User: An aspartate juts from a target helix beside a patch of leucines. The target is a barstar domain-containing protein from Kytococcus, and the binder is a 71-residue minibinder.

Target sequence: MAPPQQVRRDVGASGHHGGMSTPRFPVAAFLESDEPLAVVPLAEAEEAAAGARIADWAVALGASPDGSSVRTLQAGLAESLDLPGNAATNLDALADTLRDLPDRAEGGAGTLLVWTPAEGLGLEDDGLGTLLQLLLDVVDDIGRARLAVLVASDTVARQIEEDEA

Starting binder: SESTRDHLLEFFVRRAVEKLVAAERAGRADPERNPEARAQVREIRAGLRFLRGRPKLQRKFVAFLEELAAR

How do they meet?

Expert: That aspartate, target D126, pairs with binder R15 and K19. The binder's first helix also lays L8, F11 and F12 across a patch that includes target L123, L132 and I160. All structures here are modeled, so every effect on binding is a prediction. Each mutant is compared with the incumbent, the best design so far, and every swap is in the binder.

User: E10 has no steady contact, while R15 forms that salt bridge. Does E10Y+R15N bring stronger predicted binding?

Expert: Yes, and it becomes the incumbent. N15 hydrogen-bonds to the backbone of target L123 and rests against E124, while Y10 grazes target D163. Neither swap can be credited alone.

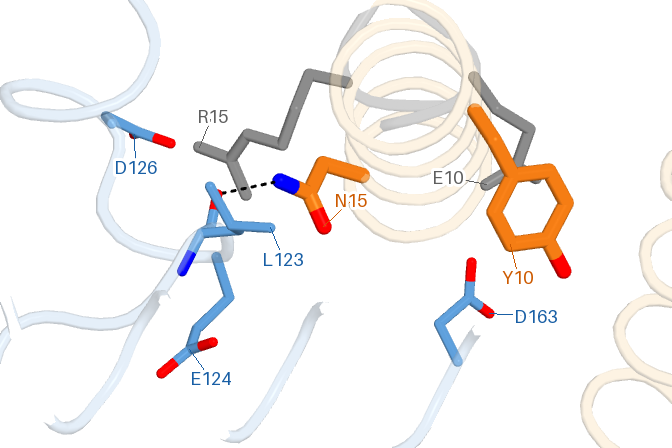
E10Y+R15N near target L123, E124, D126 and D163, with old side chains gray, new ones orange and target residues blue. Each close-up shows one of several predicted models, with close polar atoms joined by dashes; the discussion ignores those that don't recur across predictions.

User: N15 holds those contacts, and K19 pairs with target D126. Does modeled binding survive N15A+K19V intact?

Expert: No, it weakens sharply, leaving no reliable placement for the binder. Removing both polar links to this acidic edge probably explains it, though their shares are unknown.

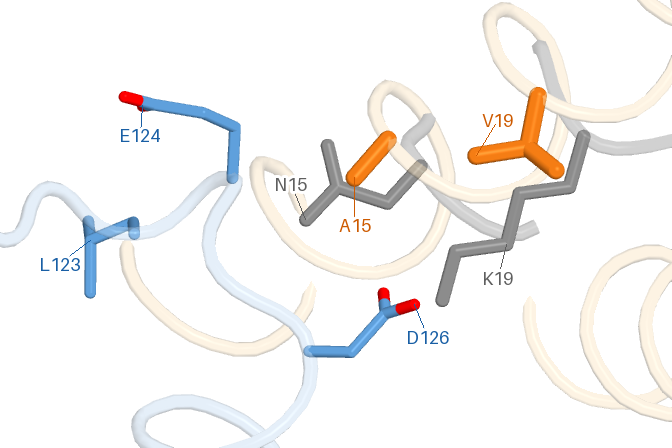
N15A+K19V beside target L123, E124 and D126.

User: K60, on the third helix, bonds to the side chain and backbone of target D163. Claim: K60I makes a better binder. Agree or disagree?

Expert: Disagree; it is predicted to bind worse. I60 makes no lasting contact, and binder H7 loses its hydrogen bond to D163. Isoleucine offers no charge to attract that carboxylate.

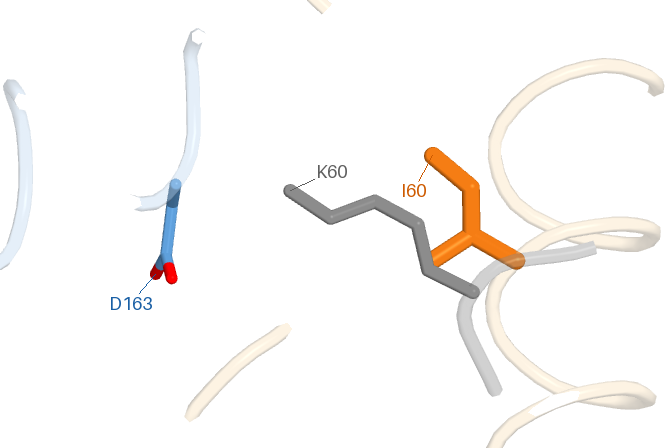
K60I beside target D163.

User: L9 has no steady target contact. Does L9I strengthen binding?

Expert: No; predicted binding about matches the incumbent's. I9 also stays clear of the target, which may explain the indifference.

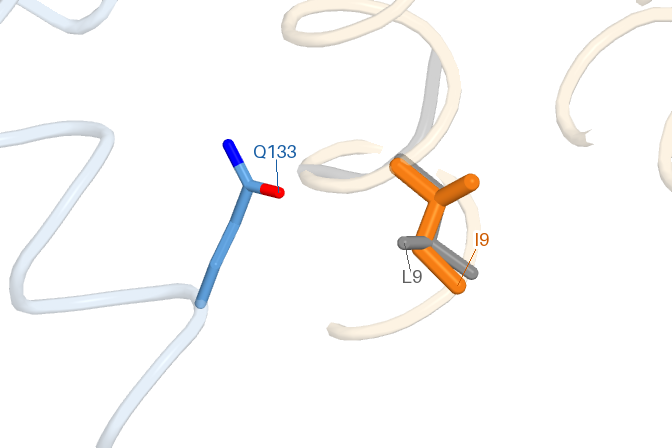
L9I near target Q133.

User: F12 lies against target G129 and Q133, and K56 brushes target E164. Does binding survive F12I+K56E?

Expert: No, it is predicted to be far weaker, with no dependable docking. Losing the ring could leave a gap, and E56 could repel the target's acidic tail. This pair cannot separate those causes.

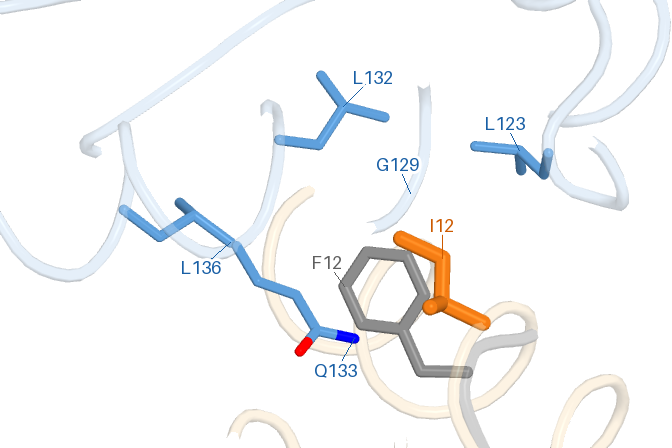
F12I, from the double mutant, near target L123, G129, L132, Q133 and L136.

User: Take F12 again, with N15, which touches target L123 and E124. Claim: F12Q+N15R binds better.

Expert: Disagree; the model has it binding worse. R15 regains its salt bridge to target D126, but Q12 only skims G129 and Q133. The bridge seemingly cannot offset the contacts given up.

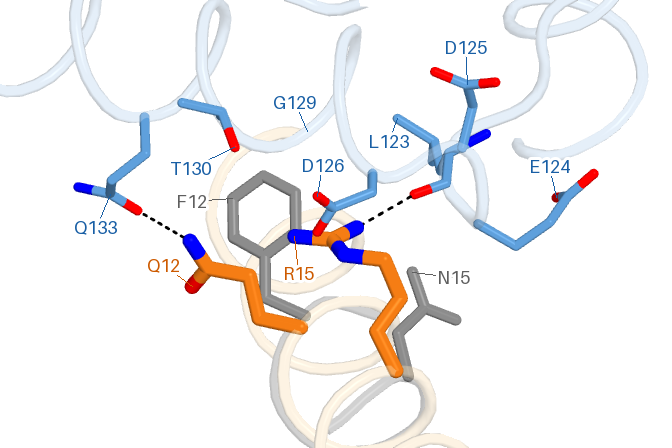
F12Q+N15R near target L123, E124, D126, G129 and Q133.

User: F11 sits against target L123 and D163. Does F11L tighten binding?

Expert: No, predicted binding weakens. L11 touches the same residues, so the contacts give no clear explanation. Perhaps a broad ring covers them better.

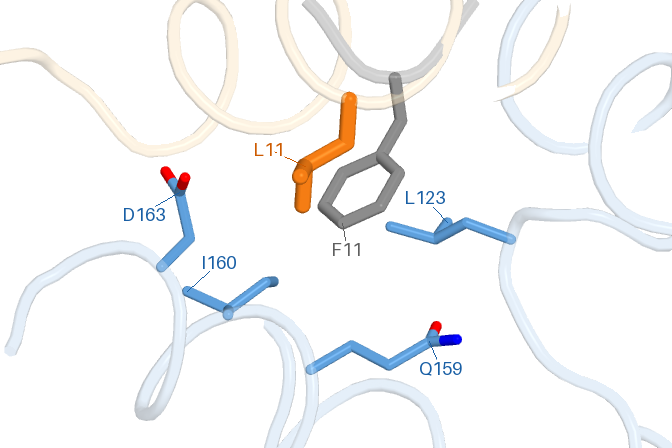
F11L near target L123, Q159, I160 and D163.

User: L8 nestles against target L37 and L123. Does binding hold up with L8Y?

Expert: No, it drops steeply in the prediction, and no convincing complex forms. A rigid ring with a polar hydroxyl probably fits this hydrophobic pocket poorly.

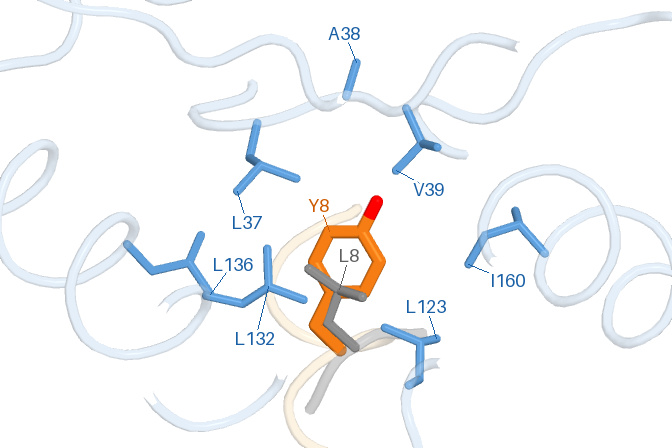
L8Y among target L37, V39, L123, L132, L136 and I160.

User: T4 lightly touches target E35, L37, A38, V39 and I160. Claim: T4W is the better binder.

Expert: Disagree; it is predicted to be much worse, and its placement becomes uncertain. With so many neighbors, there is likely no room for tryptophan.

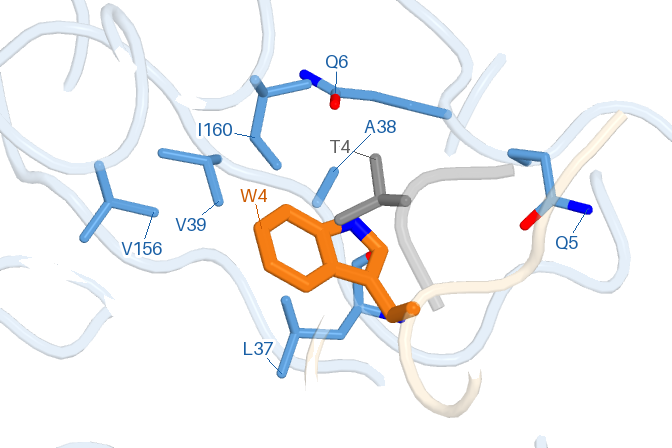
T4W near target L37, A38, V39, V156 and I160.

User: Back to F12, over target G129 and Q133. Does F12V alone bring stronger binding?

Expert: No, computed binding is far weaker. V12 keeps Q133 but loses G129, and binder N15 loses its contacts too. Glycine has no side chain, so it likely leaves a hollow that phenylalanine fills and valine cannot.

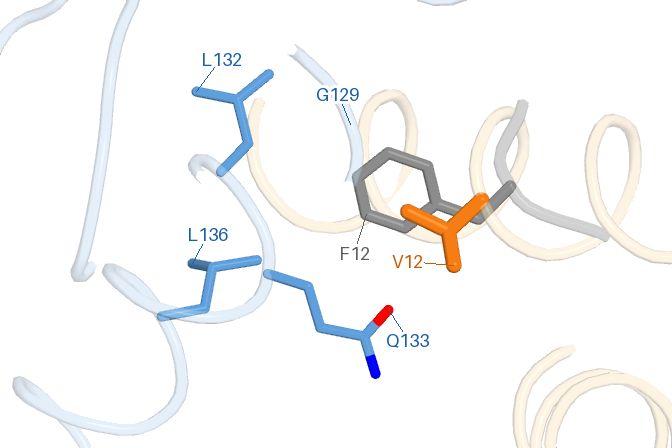
F12V near target G129, L132, Q133 and L136.

User: E18 makes no lasting target contact. Does binding survive E18R?

Expert: Yes, essentially intact in the model, though the swap is not kept. R18 only grazes target E124, apparently too loosely for the opposite charges to help.

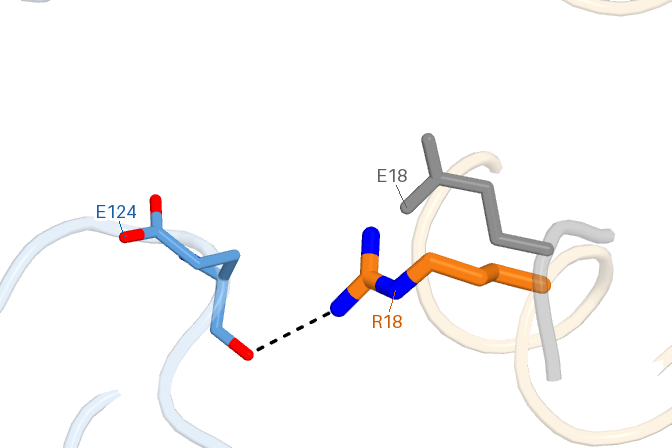
E18R near target E124.

User: S1, at the binder's tip, has no steady partner. Claim: S1R binds better.

Expert: Disagree; the prediction is about equal. R1 finds no partner either, as might be expected at a loose chain end.

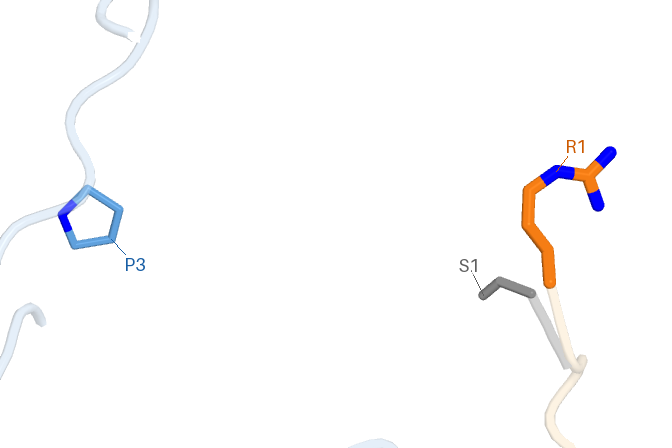
S1R near target P3.

User: N15 bonds to the backbone of target L123 and leans on E124. Does N15Y improve binding?

Expert: No; predicted binding is about level, so asparagine stays. Y15 lies against both residues without the hydrogen bond, suggesting that packing can stand in for it.

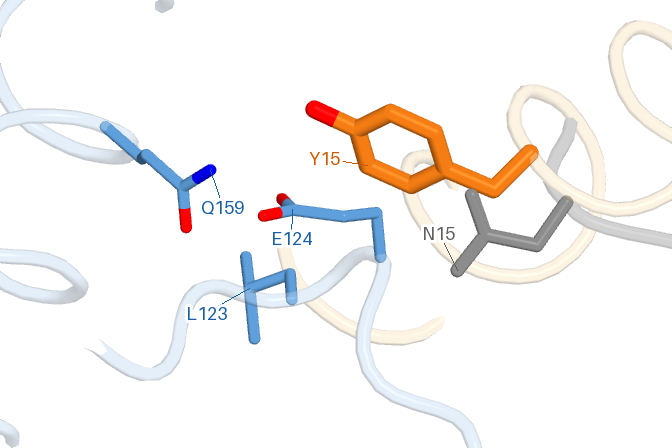
N15Y near target L123, E124 and Q159.

User: E43, on the second helix, has no steady target contact in the incumbent. Does binding survive E43R?

Expert: Yes, and it is predicted to improve, making this the incumbent. R43 lies against target D126 and forms a salt bridge, while binder Q40 gains a hydrogen bond to the same aspartate. Charge reversal probably pays here because the arginine reaches a partner.

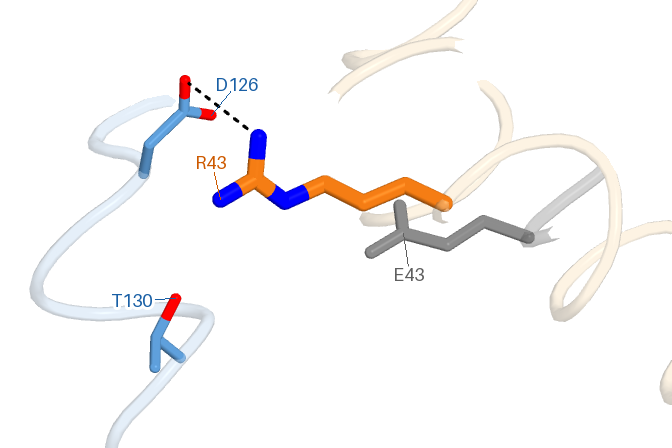
E43R beside target D126 and T130.

User: L8 now rests only on target L123. Claim: L8M makes a better binder.

Expert: Agree, it binds better in the model and takes over as incumbent. M8 reaches target L37, L123 and L132. Slender, flexible methionine can plausibly follow a pocket that tyrosine could not.

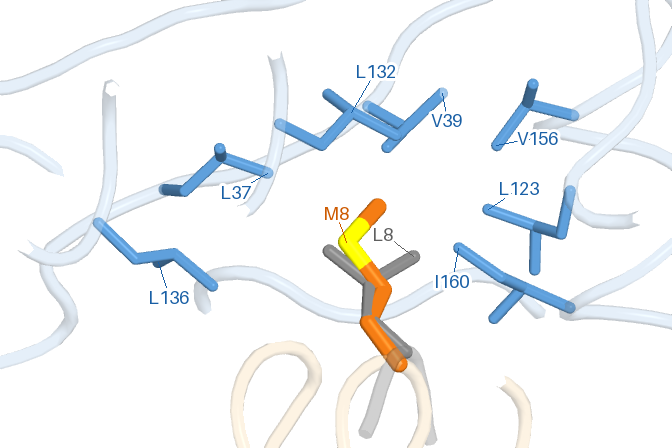
L8M among target L37, V39, L123, L132, L136 and I160.

User: L9 now just brushes target Q133 and L136. Does L9F bring stronger binding?

Expert: No, predicted binding falls sharply. F9 presses against both residues, so added contact does not explain the result. The ring may crowd a spot that tolerated the smaller isoleucine.

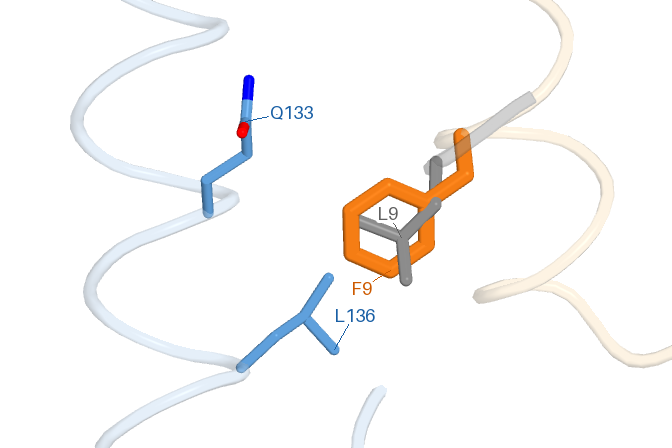
L9F beside target Q133 and L136.

User: Which design comes out best overall?

Expert: The one carrying L8M+E10Y+R15N+E43R. It is predicted to bind far better than the start, with a confidently modeled interface.

Final binder: SESTRDHMLYFFVRNAVEKLVAAERAGRADPERNPEARAQVRRIRAGLRFLRGRPKLQRKFVAFLEELAAR

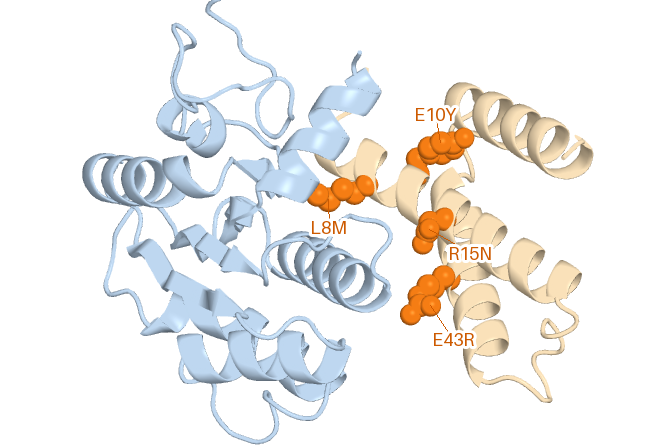
The final complex, with the target pale blue, the binder pale orange and side chains that differ from the start as orange spheres.

User: What does this target want from a binder?

Expert: The predictions favor a hydrophobic face on the first helix: flexible methionine at binder position 8 among target L37, L123 and L132, with phenylalanines at 11 over L123 and at 12 over G129 and Q133.

They also favor positive charge around target D126, supplied by binder K19 and R43 and supported by Q40, although K19 was never changed alone. Binder position 15 accepts asparagine or tyrosine against target E124. Lysine is preferred to isoleucine at 60, though its link to target D163 is not steady in the final model.

The predictions disfavor bulky aromatics at binder positions 4, 8 and 9, smaller side chains at 11 and 12, and stripping the polar groups from 15 and 19 together. Arginine without a firm partner, as at 1 or 18, offers no predicted gain.